Researcher: This site mixes charged arginines on strands and loops with prolines and glycines, so a binder faces both charge pairing and close nonpolar fit. The target is the various environmental stresses-induced protein from Jannaschia rubra, possibly a single domain of it.

Target: MIRMIRYGDLVETPWKNGGGLTREIARGGPGEPAPWRLSRASILRDGPFSRFDGMIRILTIVEGRALTLRVGSSRLMVEPLCPVRFDGGAAAEAQLPAGPVSPLNLMFDPRLHEGRVEVLRGPLERGLPAFPAGNRAVHCVDGDLRVGRQSLHPGDTALSGPSPVRVHLAEGATALLVTLDRRA

Starting binder: MKNMNITFEEVEKLYDEFIKENYEEYKEELAAVSSIADLPYNVAFLLGVDDEEADKQAEKAAKRLENATEEEKKIYQKIFDKFVAFVEEKMQ

A model of the two together, with the target as the first chain:
């Protein structure tokens, strides 16, 4: 069963510091707080990220240009559509040398899950295998794509069930494939 | 099996149940044939489900299956038959 989450239906939550906003797409797994979360953010100004102790964060820019990410003493340039993995509990800060950006954020408890983000680029026709022990999402970045019989537009997300599912990306389309394996 | 009063959404739900129940026994077969991703469309067509978009996907699935190897077609047919039997049992 494919659960469709439309971008226009997402609730926008401004950050306390006024430097951005977050749109939560989905969360899941056992317990409180949920051991994994998927969100879309808008980063409008330089500033710190919220800290999420015990979580791994994978950040992928899907709109805008590069940002500079500082995590502890490390500094790196993050390019669009290049997933970056870091400790969500670490002190982290963004600088926006080329203006605002919008990333997709995957956060997960590494004791319970192994999360991955893969960039898919059209033209592409792919059968995704069965994934019964985990969670899987397809996030439309640009262009139009299909997951099964469902059409996605930029910002839309399909949460797939455990079964094999076909993904079709037209020429010029881009998506993020998010997988959350469950640890044994 | 034809003229079952079933929606495509119900076929998709049964497909997920079937995969969950049969994954450990058939995981190699399920991974070997990409056309398994098309299974709910082909079964929905067989059952006479009235859904225009599912029919379009079933037509594309048939063309993909024509281009599969004979080994892949045999594996697909085995899983197809098992899923049809699963659907028939659940709809009793």
């Amino acid at each position: 069963m494919i659960r469709m989450i439309r971008y226009g239906d997402l609730v926008e939550t401004p950050w306390k510091n006024g430097g951005g906003l977050t749109r939560e797409i989905a969360r899941g797994g056992p317990g409180e707080p949920a051991p994994w979360r998927l969100s879309r953010a808008s980063i409008l100004r330089d500033g710190p990220f919220s800290r999420f102790d015990g979580m791994i964060r994978i950040l992928t820019i899907v709109e805008g240009r590069a940002l500079t990410l500082r995590v502890g003493s490390s500094r790196l340039m993050v390019e669009p559509l290049c997933p970056v993995r870091f400790d969500g509990g670490a002190a982290a800060e963004a600088q926006l040398p080329a203006g605002p950006v919008s990333p997709l954020n995957l956060m997960f408890d590494p004791r319970l899950h192994e999360g991955r983000v893969e960039v898919l680029r059209g033209p592409l026709e792919r059968g995704l295998p069965a994934f019964p022990a985990g969670n899987r999402a397809v996030h439309c970045v640009d262009g139009d794509l299909r997951v099964g019989r469902q059409s996605l537009h930029p910002g839309d997300t399909a949460l797939s069930g455990p079964s094999p599912v076909r993904v079709h990306l037209a020429e010029g389309a881009t998506a993020l494939l998010v997988t959350l394996d469950r640890r044994a | 099996m034809k003229n079952m009063n079933i929606t495509f959404e119900e076929v998709e739900k049964l497909y997920d149940e079937f995969i969950k129940e049969n994954y450990e026994e058939y995981k190699e077969e399920l991974a070997a044939v990409s056309s398994i991703a098309d299974l709910p469309y082909n079964v929905a067509f067989l059952l006479g489900v009235d859904d225009e978009e599912a029919d379009k996907q079933a037509e594309k699935a048939a063309k993909r299956l024509e281009n599969a190897t004979e080994e892949e077609k045999k594996i697909y047919q085995k899983i197809f038959d098992k899923f049809v039997a699963f659907v028939e049992e659940k709809m009793q």

Modeller: All structures and binding changes here are computed, and none is confirmed by measurement. Each design is compared with the reference, meaning the best binder so far.

Researcher: Say whether A37T raises predicted binding.

Modeller: It doesn't; the prediction falls sharply. The binder's Ala37, in helix 2, nestles against the target's Pro164, Val165 and Arg166. Threonine yields no reliable complex, so its contacts are unknown, but a branched side chain probably crowds this close approach.

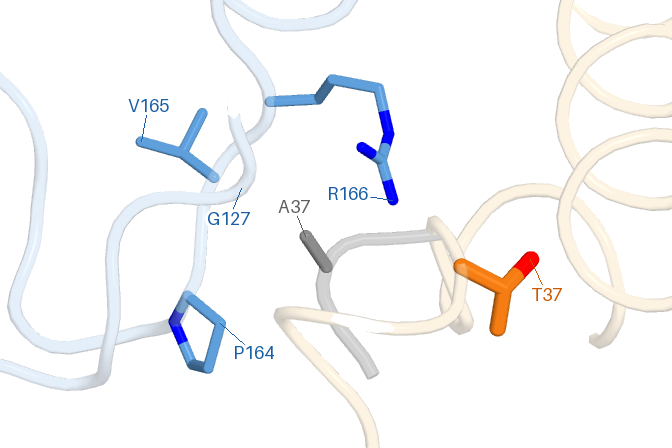
A37T overlaid on the earlier pose near Gly127, Pro164, Val165 and Arg166, with the old side chain gray, the new orange and target residues blue. Dashes in these pictures mark polar contacts in a single prediction; the text goes by what most predictions agree on, which may be fewer bonds.

Researcher: Predict the consequence of D38Y for target engagement.

Modeller: Probably much weaker engagement. Asp38, in helix 2, forms a salt bridge with the target's Arg166. Tyrosine removes the charge and adds a bulky ring, and either could explain why this design has no dependable placement.

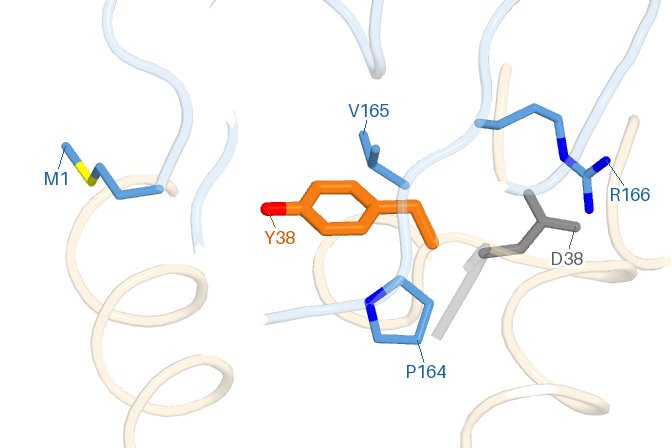
D38Y overlaid on the earlier pose near Met1, Pro164, Val165 and Arg166.

Researcher: If the binder carried S34D, would its modelled binding get stronger?

Modeller: Yes, it is predicted to get much stronger. Ser34, in helix 2, hydrogen-bonds to the target's Arg166 through its own backbone. Aspartate keeps that bond and adds both a salt bridge to Arg166 and a hydrogen bond to the backbone of the target's Gly127, plausibly tying two strands to the binder. In helix 1, Tyr15 and Asp16 gain backbone hydrogen bonds to the target's Ser163, and Ile19 reaches its Pro162. This design becomes the reference.

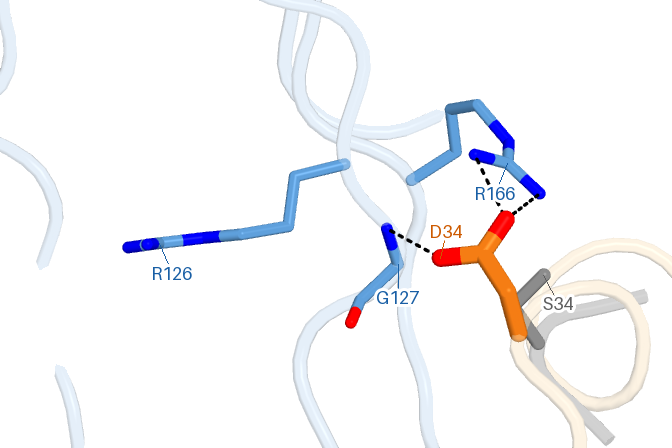
S34D with Arg126, Gly127 and Arg166.

Researcher: Does the K20E variant bind more tightly than the reference in the model?

Modeller: No, far less tightly, by prediction. Lys20, in helix 1, rests against the target's Pro162, whereas glutamate finds no lasting partner. The binder shifts, with Ala37 leaving the target's Gly127 and Tyr41 leaving its Arg149. A shorter, acidic side chain may be a poor cover for a proline ring.

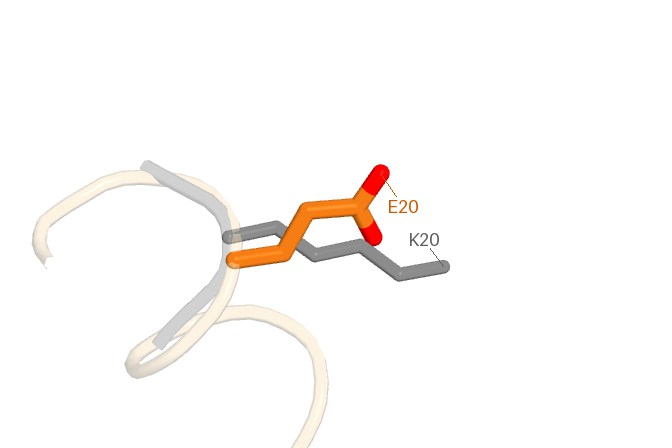
K20E with the old binder overlaid on the new pose and no target residue close enough to draw.

Researcher: Before I put A37M on the order sheet, does it hurt predicted binding?

Modeller: Yes, predicted binding suffers. Methionine retains alanine's contacts with the target's Gly127, Pro164 and Arg166 but misses Val165. The binder's Asp34 and Tyr15 each lose a hydrogen bond, and Ile36 comes off Pro164. Together with threonine, this suggests that larger side chains prop helix 2 away from the surface.

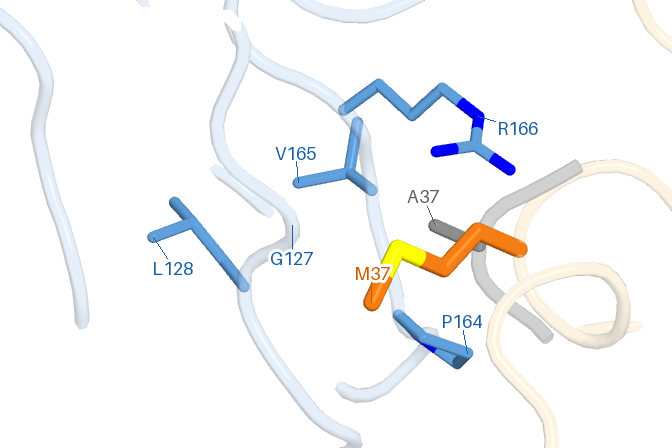
A37M with Gly127, Leu128, Pro164, Val165 and Arg166.

Researcher: Quick sanity check on E9K: gain, loss, or wash?

Modeller: A large predicted loss. Glu9, in helix 1, pairs with the target's Arg149 in this reference, and the lysine design gives no trustworthy complex. Putting a positive charge near that arginine probably brings repulsion.

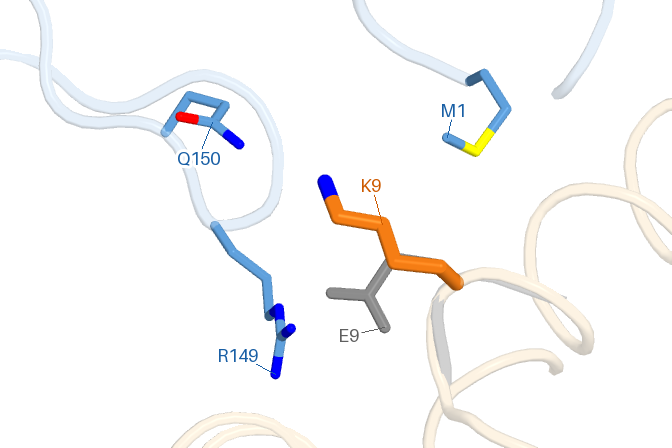
E9K overlaid on the earlier pose near Met1, Arg149 and Gln150.

Researcher: Say whether A54V raises predicted binding.

Modeller: It doesn't; it lowers the prediction considerably. At this helix 3 position, both alanine and valine only graze the target's Arg149. Yet the binder moves, breaking Glu9's salt bridge to Arg149 and Ala37's contact with the target's Gly127. Valine's branching may disturb the helix or its packing, though its own contacts don't explain the drop.

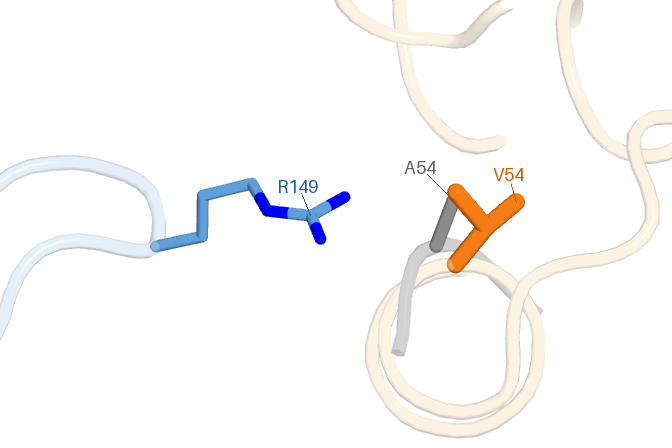
A54V with Arg149.

Researcher: Predict the consequence of D34T for target engagement.

Modeller: Probably weaker engagement. Threonine keeps the backbone hydrogen bond to the target's Arg166 and touches its Gly127, but gives up aspartate's salt bridge and hydrogen bond to Gly127. The binder's Ala37 also leaves Gly127, and new packing by its Glu12, Tyr41 and Gln57 doesn't compensate. As with serine, a hydroxyl seems a poor stand-in for the carboxylate.

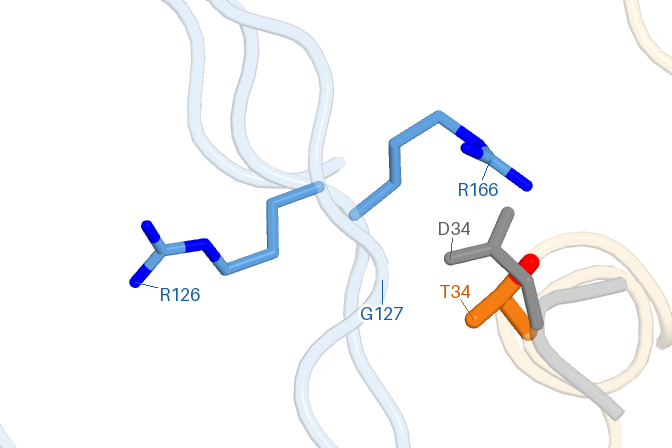
D34T with Arg126, Gly127 and Arg166.

Researcher: If the binder carried I36M, would its modelled binding get stronger?

Modeller: Yes, it is expected to get stronger. Both residues lie against the target's Pro164 from helix 2, but flexible, unbranched methionine may fit the ring better. The binder's Ile19 gains contact with the target's Ala130. The benefit comes even though Glu9 loses its salt bridge and the binder's Lys60 approaches the like-charged target Arg146. This is the new reference, carrying S34D and I36M.

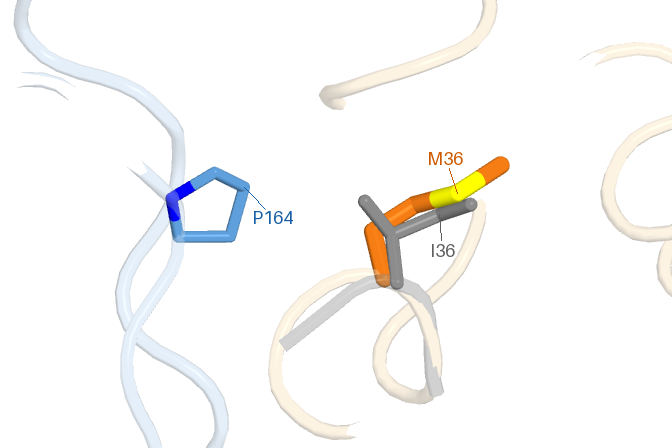
I36M with Pro164.

Researcher: Does the Q57E variant bind more tightly than the reference in the model?

Modeller: No, about as tightly, by prediction. Gln57, in helix 3, just brushes the target's Arg146. Glutamate forms a salt bridge there, and the binder's Glu53 gains one with the target's Arg149. Exposed ion pairs may only repay the cost of shedding water. Gln57 stays.

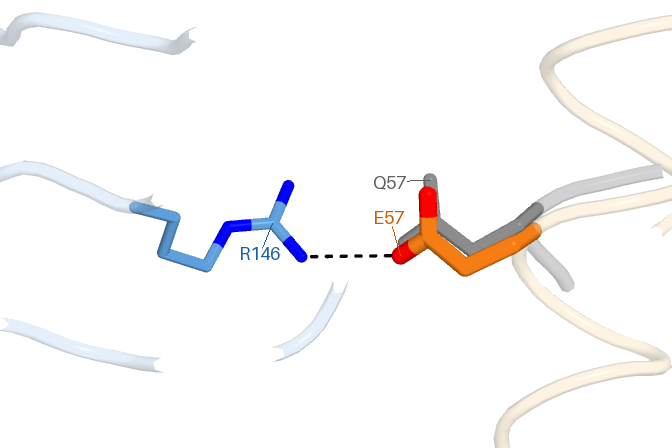
Q57E with Arg146.

Researcher: Before I order M36S, does it hurt predicted binding?

Modeller: Yes, the prediction worsens. Serine still touches the target's Pro164, but offers much less nonpolar surface than methionine. The binder's Ile19, Ala37 and Arg64 lose packing against the target's Ala130, Gly127 and Glu125, respectively, while Tyr41 picks up the target's Gly148. Bulk at 36 seems to help seat the surrounding interface.

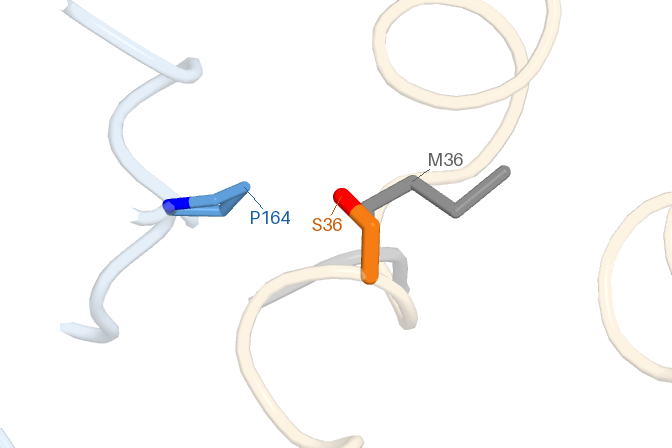
M36S with Pro164.

Researcher: Quick check on E9L: gain, loss, or wash?

Modeller: A predicted wash. In the present reference, Glu9 no longer pairs with the target's Arg149 and only skims its Met1, as leucine does. The acid looks dispensable here, so lysine's earlier loss may reflect the added positive charge, although that comparison uses a different reference. Glu9 stays.

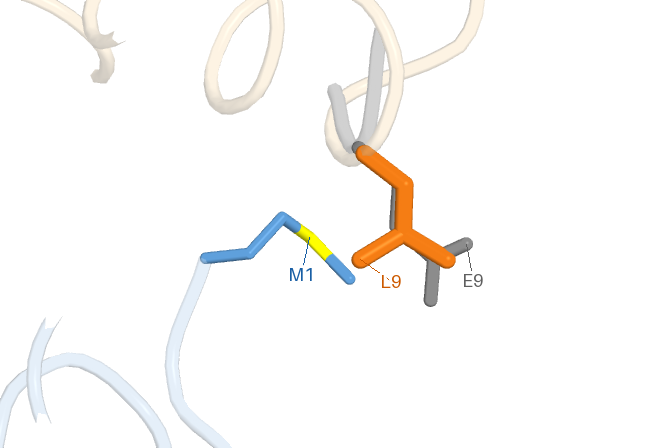
E9L with Met1.

Researcher: Say whether K20L raises predicted binding.

Modeller: It doesn't; predicted binding is flat. Leucine keeps the contact with the target's Pro162 and adds Pro132. The binder's Asp16 gains a hydrogen bond to the target's Ser163 backbone, while Arg64 loses packing on the target's Glu125. Set beside glutamate, this suggests lysine's hydrocarbon stem matters more than its positive tip. Lys20 remains.

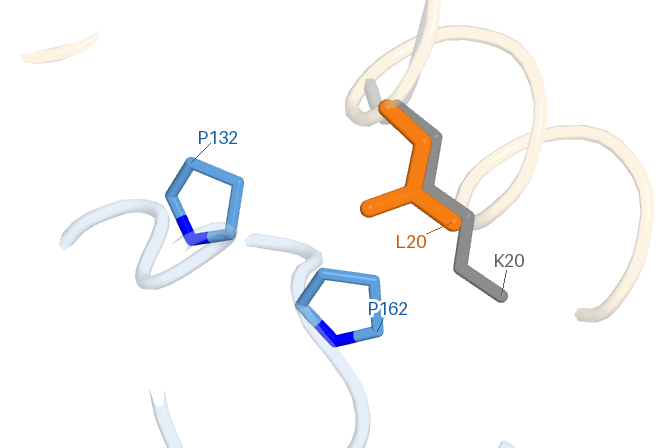
K20L with Pro132 and Pro162.

Researcher: Predict the consequence of D16S for target engagement.

Modeller: Probably far weaker engagement. Asp16, in helix 1, hydrogen-bonds to the target's Met1 backbone and to Ser163, and lies against Pro162. Serine leaves no credible binding pose. It may be too short to span those partners, and it lacks the carboxylate's two accepting oxygens.

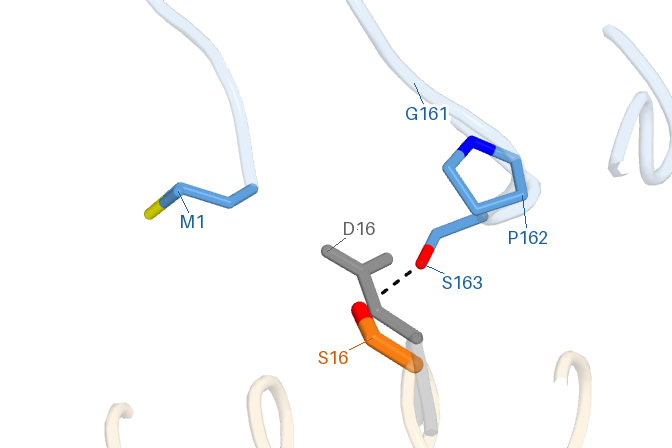
D16S with Met1, Gly161, Pro162 and Ser163.

Researcher: If the binder carried E53D, would its modelled binding get stronger?

Modeller: No, it is predicted to stay about the same. Glu53, in helix 3, pairs with the target's Arg146 and leans on its Arg149; aspartate forms salt bridges with both. The binder's Lys60 moves clear of Arg146, but Arg64 loses packing on the target's Glu125. Either acid seems adequate, and Glu53 is kept.

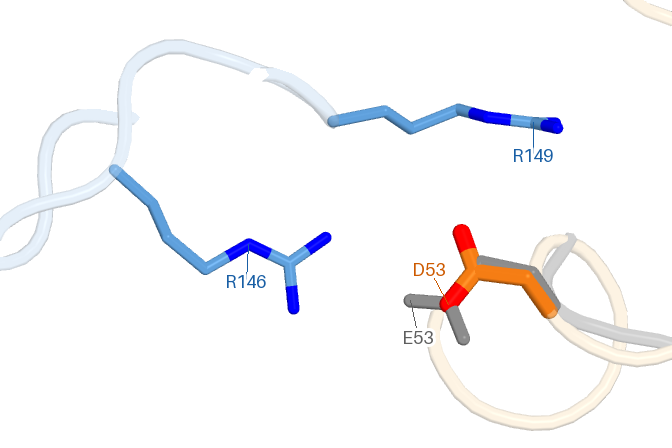
E53D with Arg146 and Arg149.

Researcher: Does the D16M variant bind more tightly than the reference in the model?

Modeller: No, less tightly, by prediction. Methionine packs against the target's Met1 and Pro162 and keeps the backbone bond to Ser163, but aspartate's side-chain hydrogen bonds vanish. The binder's Tyr15 also loses its bond to Ser163, and Ile19 and Ala37 each lose a contact. The penalty is milder than serine's, suggesting that packing partly replaces the polar network.

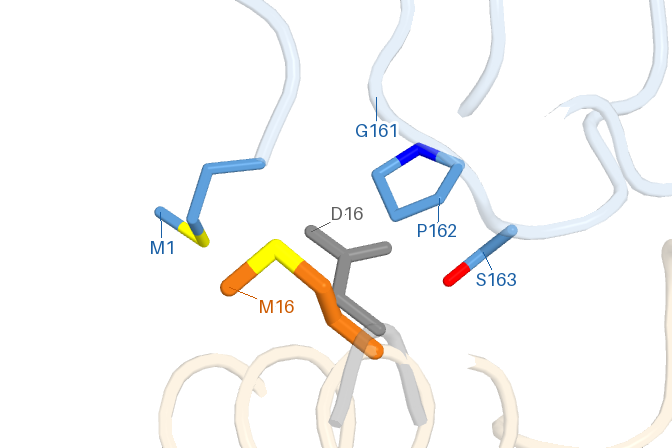
D16M with Met1, Gly161, Pro162 and Ser163.

Researcher: Before I order F8L, does it hurt predicted binding?

Modeller: Yes, predicted binding suffers badly. Phe8, in helix 1, lies against the target's Arg149, and with leucine the model cannot place the binder reliably. An aromatic face can make a cation–π interaction with arginine, which leucine cannot. The ring might also support the binder's own fold.

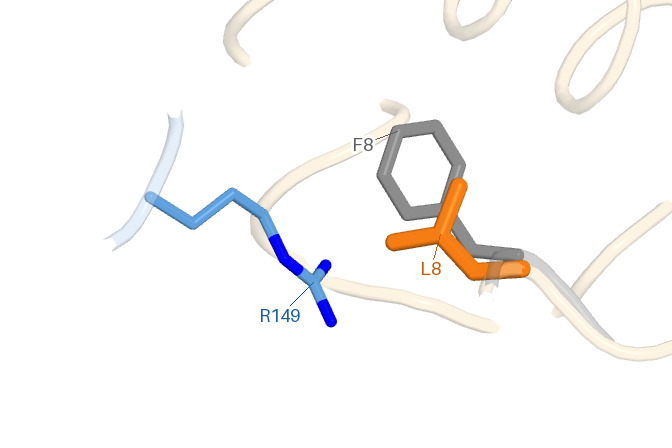
F8L overlaid on the earlier pose near Arg149.

Researcher: Sanity check on D38E: gain, loss, or wash?

Modeller: A heavy predicted loss. Aspartate's salt bridge to the target's Arg166 disappears, glutamate holds no persistent target contact, and the binder adopts a different pose. Since the charge is unchanged, and tyrosine also fares badly, position 38 appears to need aspartate's short reach.

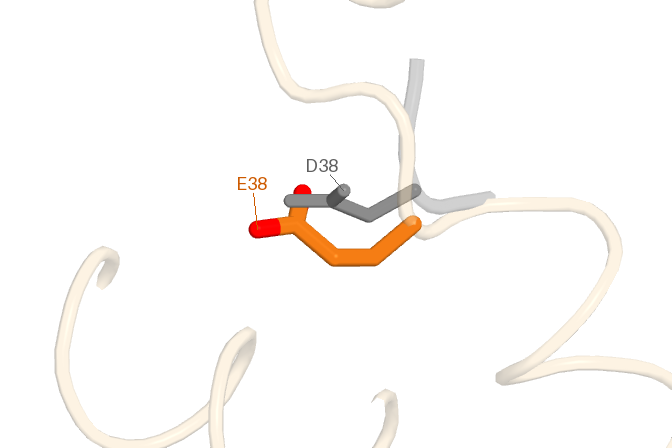
D38E with the old binder overlaid on the new pose and no target residue close enough to draw.

Researcher: Which design comes out best overall?

Modeller: The one carrying S34D and I36M. It has a confidently modelled interface and is predicted to bind far better than the start.

Final binder: MKNMNITFEEVEKLYDEFIKENYEEYKEELAAVDSMADLPYNVAFLLGVDDEEADKQAEKAAKRLENATEEEKKIYQKIFDKFVAFVEEKMQ

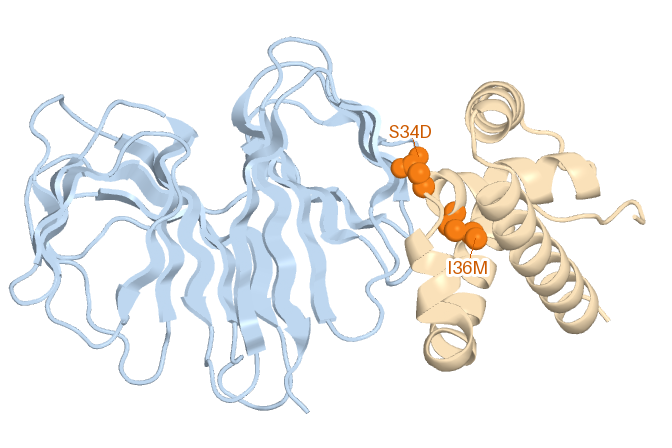
The final complex, with the target pale blue, the binder pale orange and the side chains that differ from the start as orange spheres.

Researcher: So what does this target want from a binder?

Modeller: The predictions favor aspartates at binder positions 34 and 38 around the target's Arg166, and another at 16 to hydrogen-bond with its Met1 and Ser163. They favor tiny alanine at 37, methionine at 36 against the target's Pro164, and phenylalanine at 8 against its Arg149. The binder's Tyr15, Ile19 and Tyr23 cover the proline-rich loops, though no substitution probes them.

Position 20 accepts lysine or leucine, 53 takes either acid, and extra salt bridges near the target's Arg146 and Arg149 bring no predicted gain. The changes to avoid are more bulk at 37 or 54, lysine at 9, glutamate at 20, serine at 36, and replacing the three key aspartates, even with glutamate in the case of 38.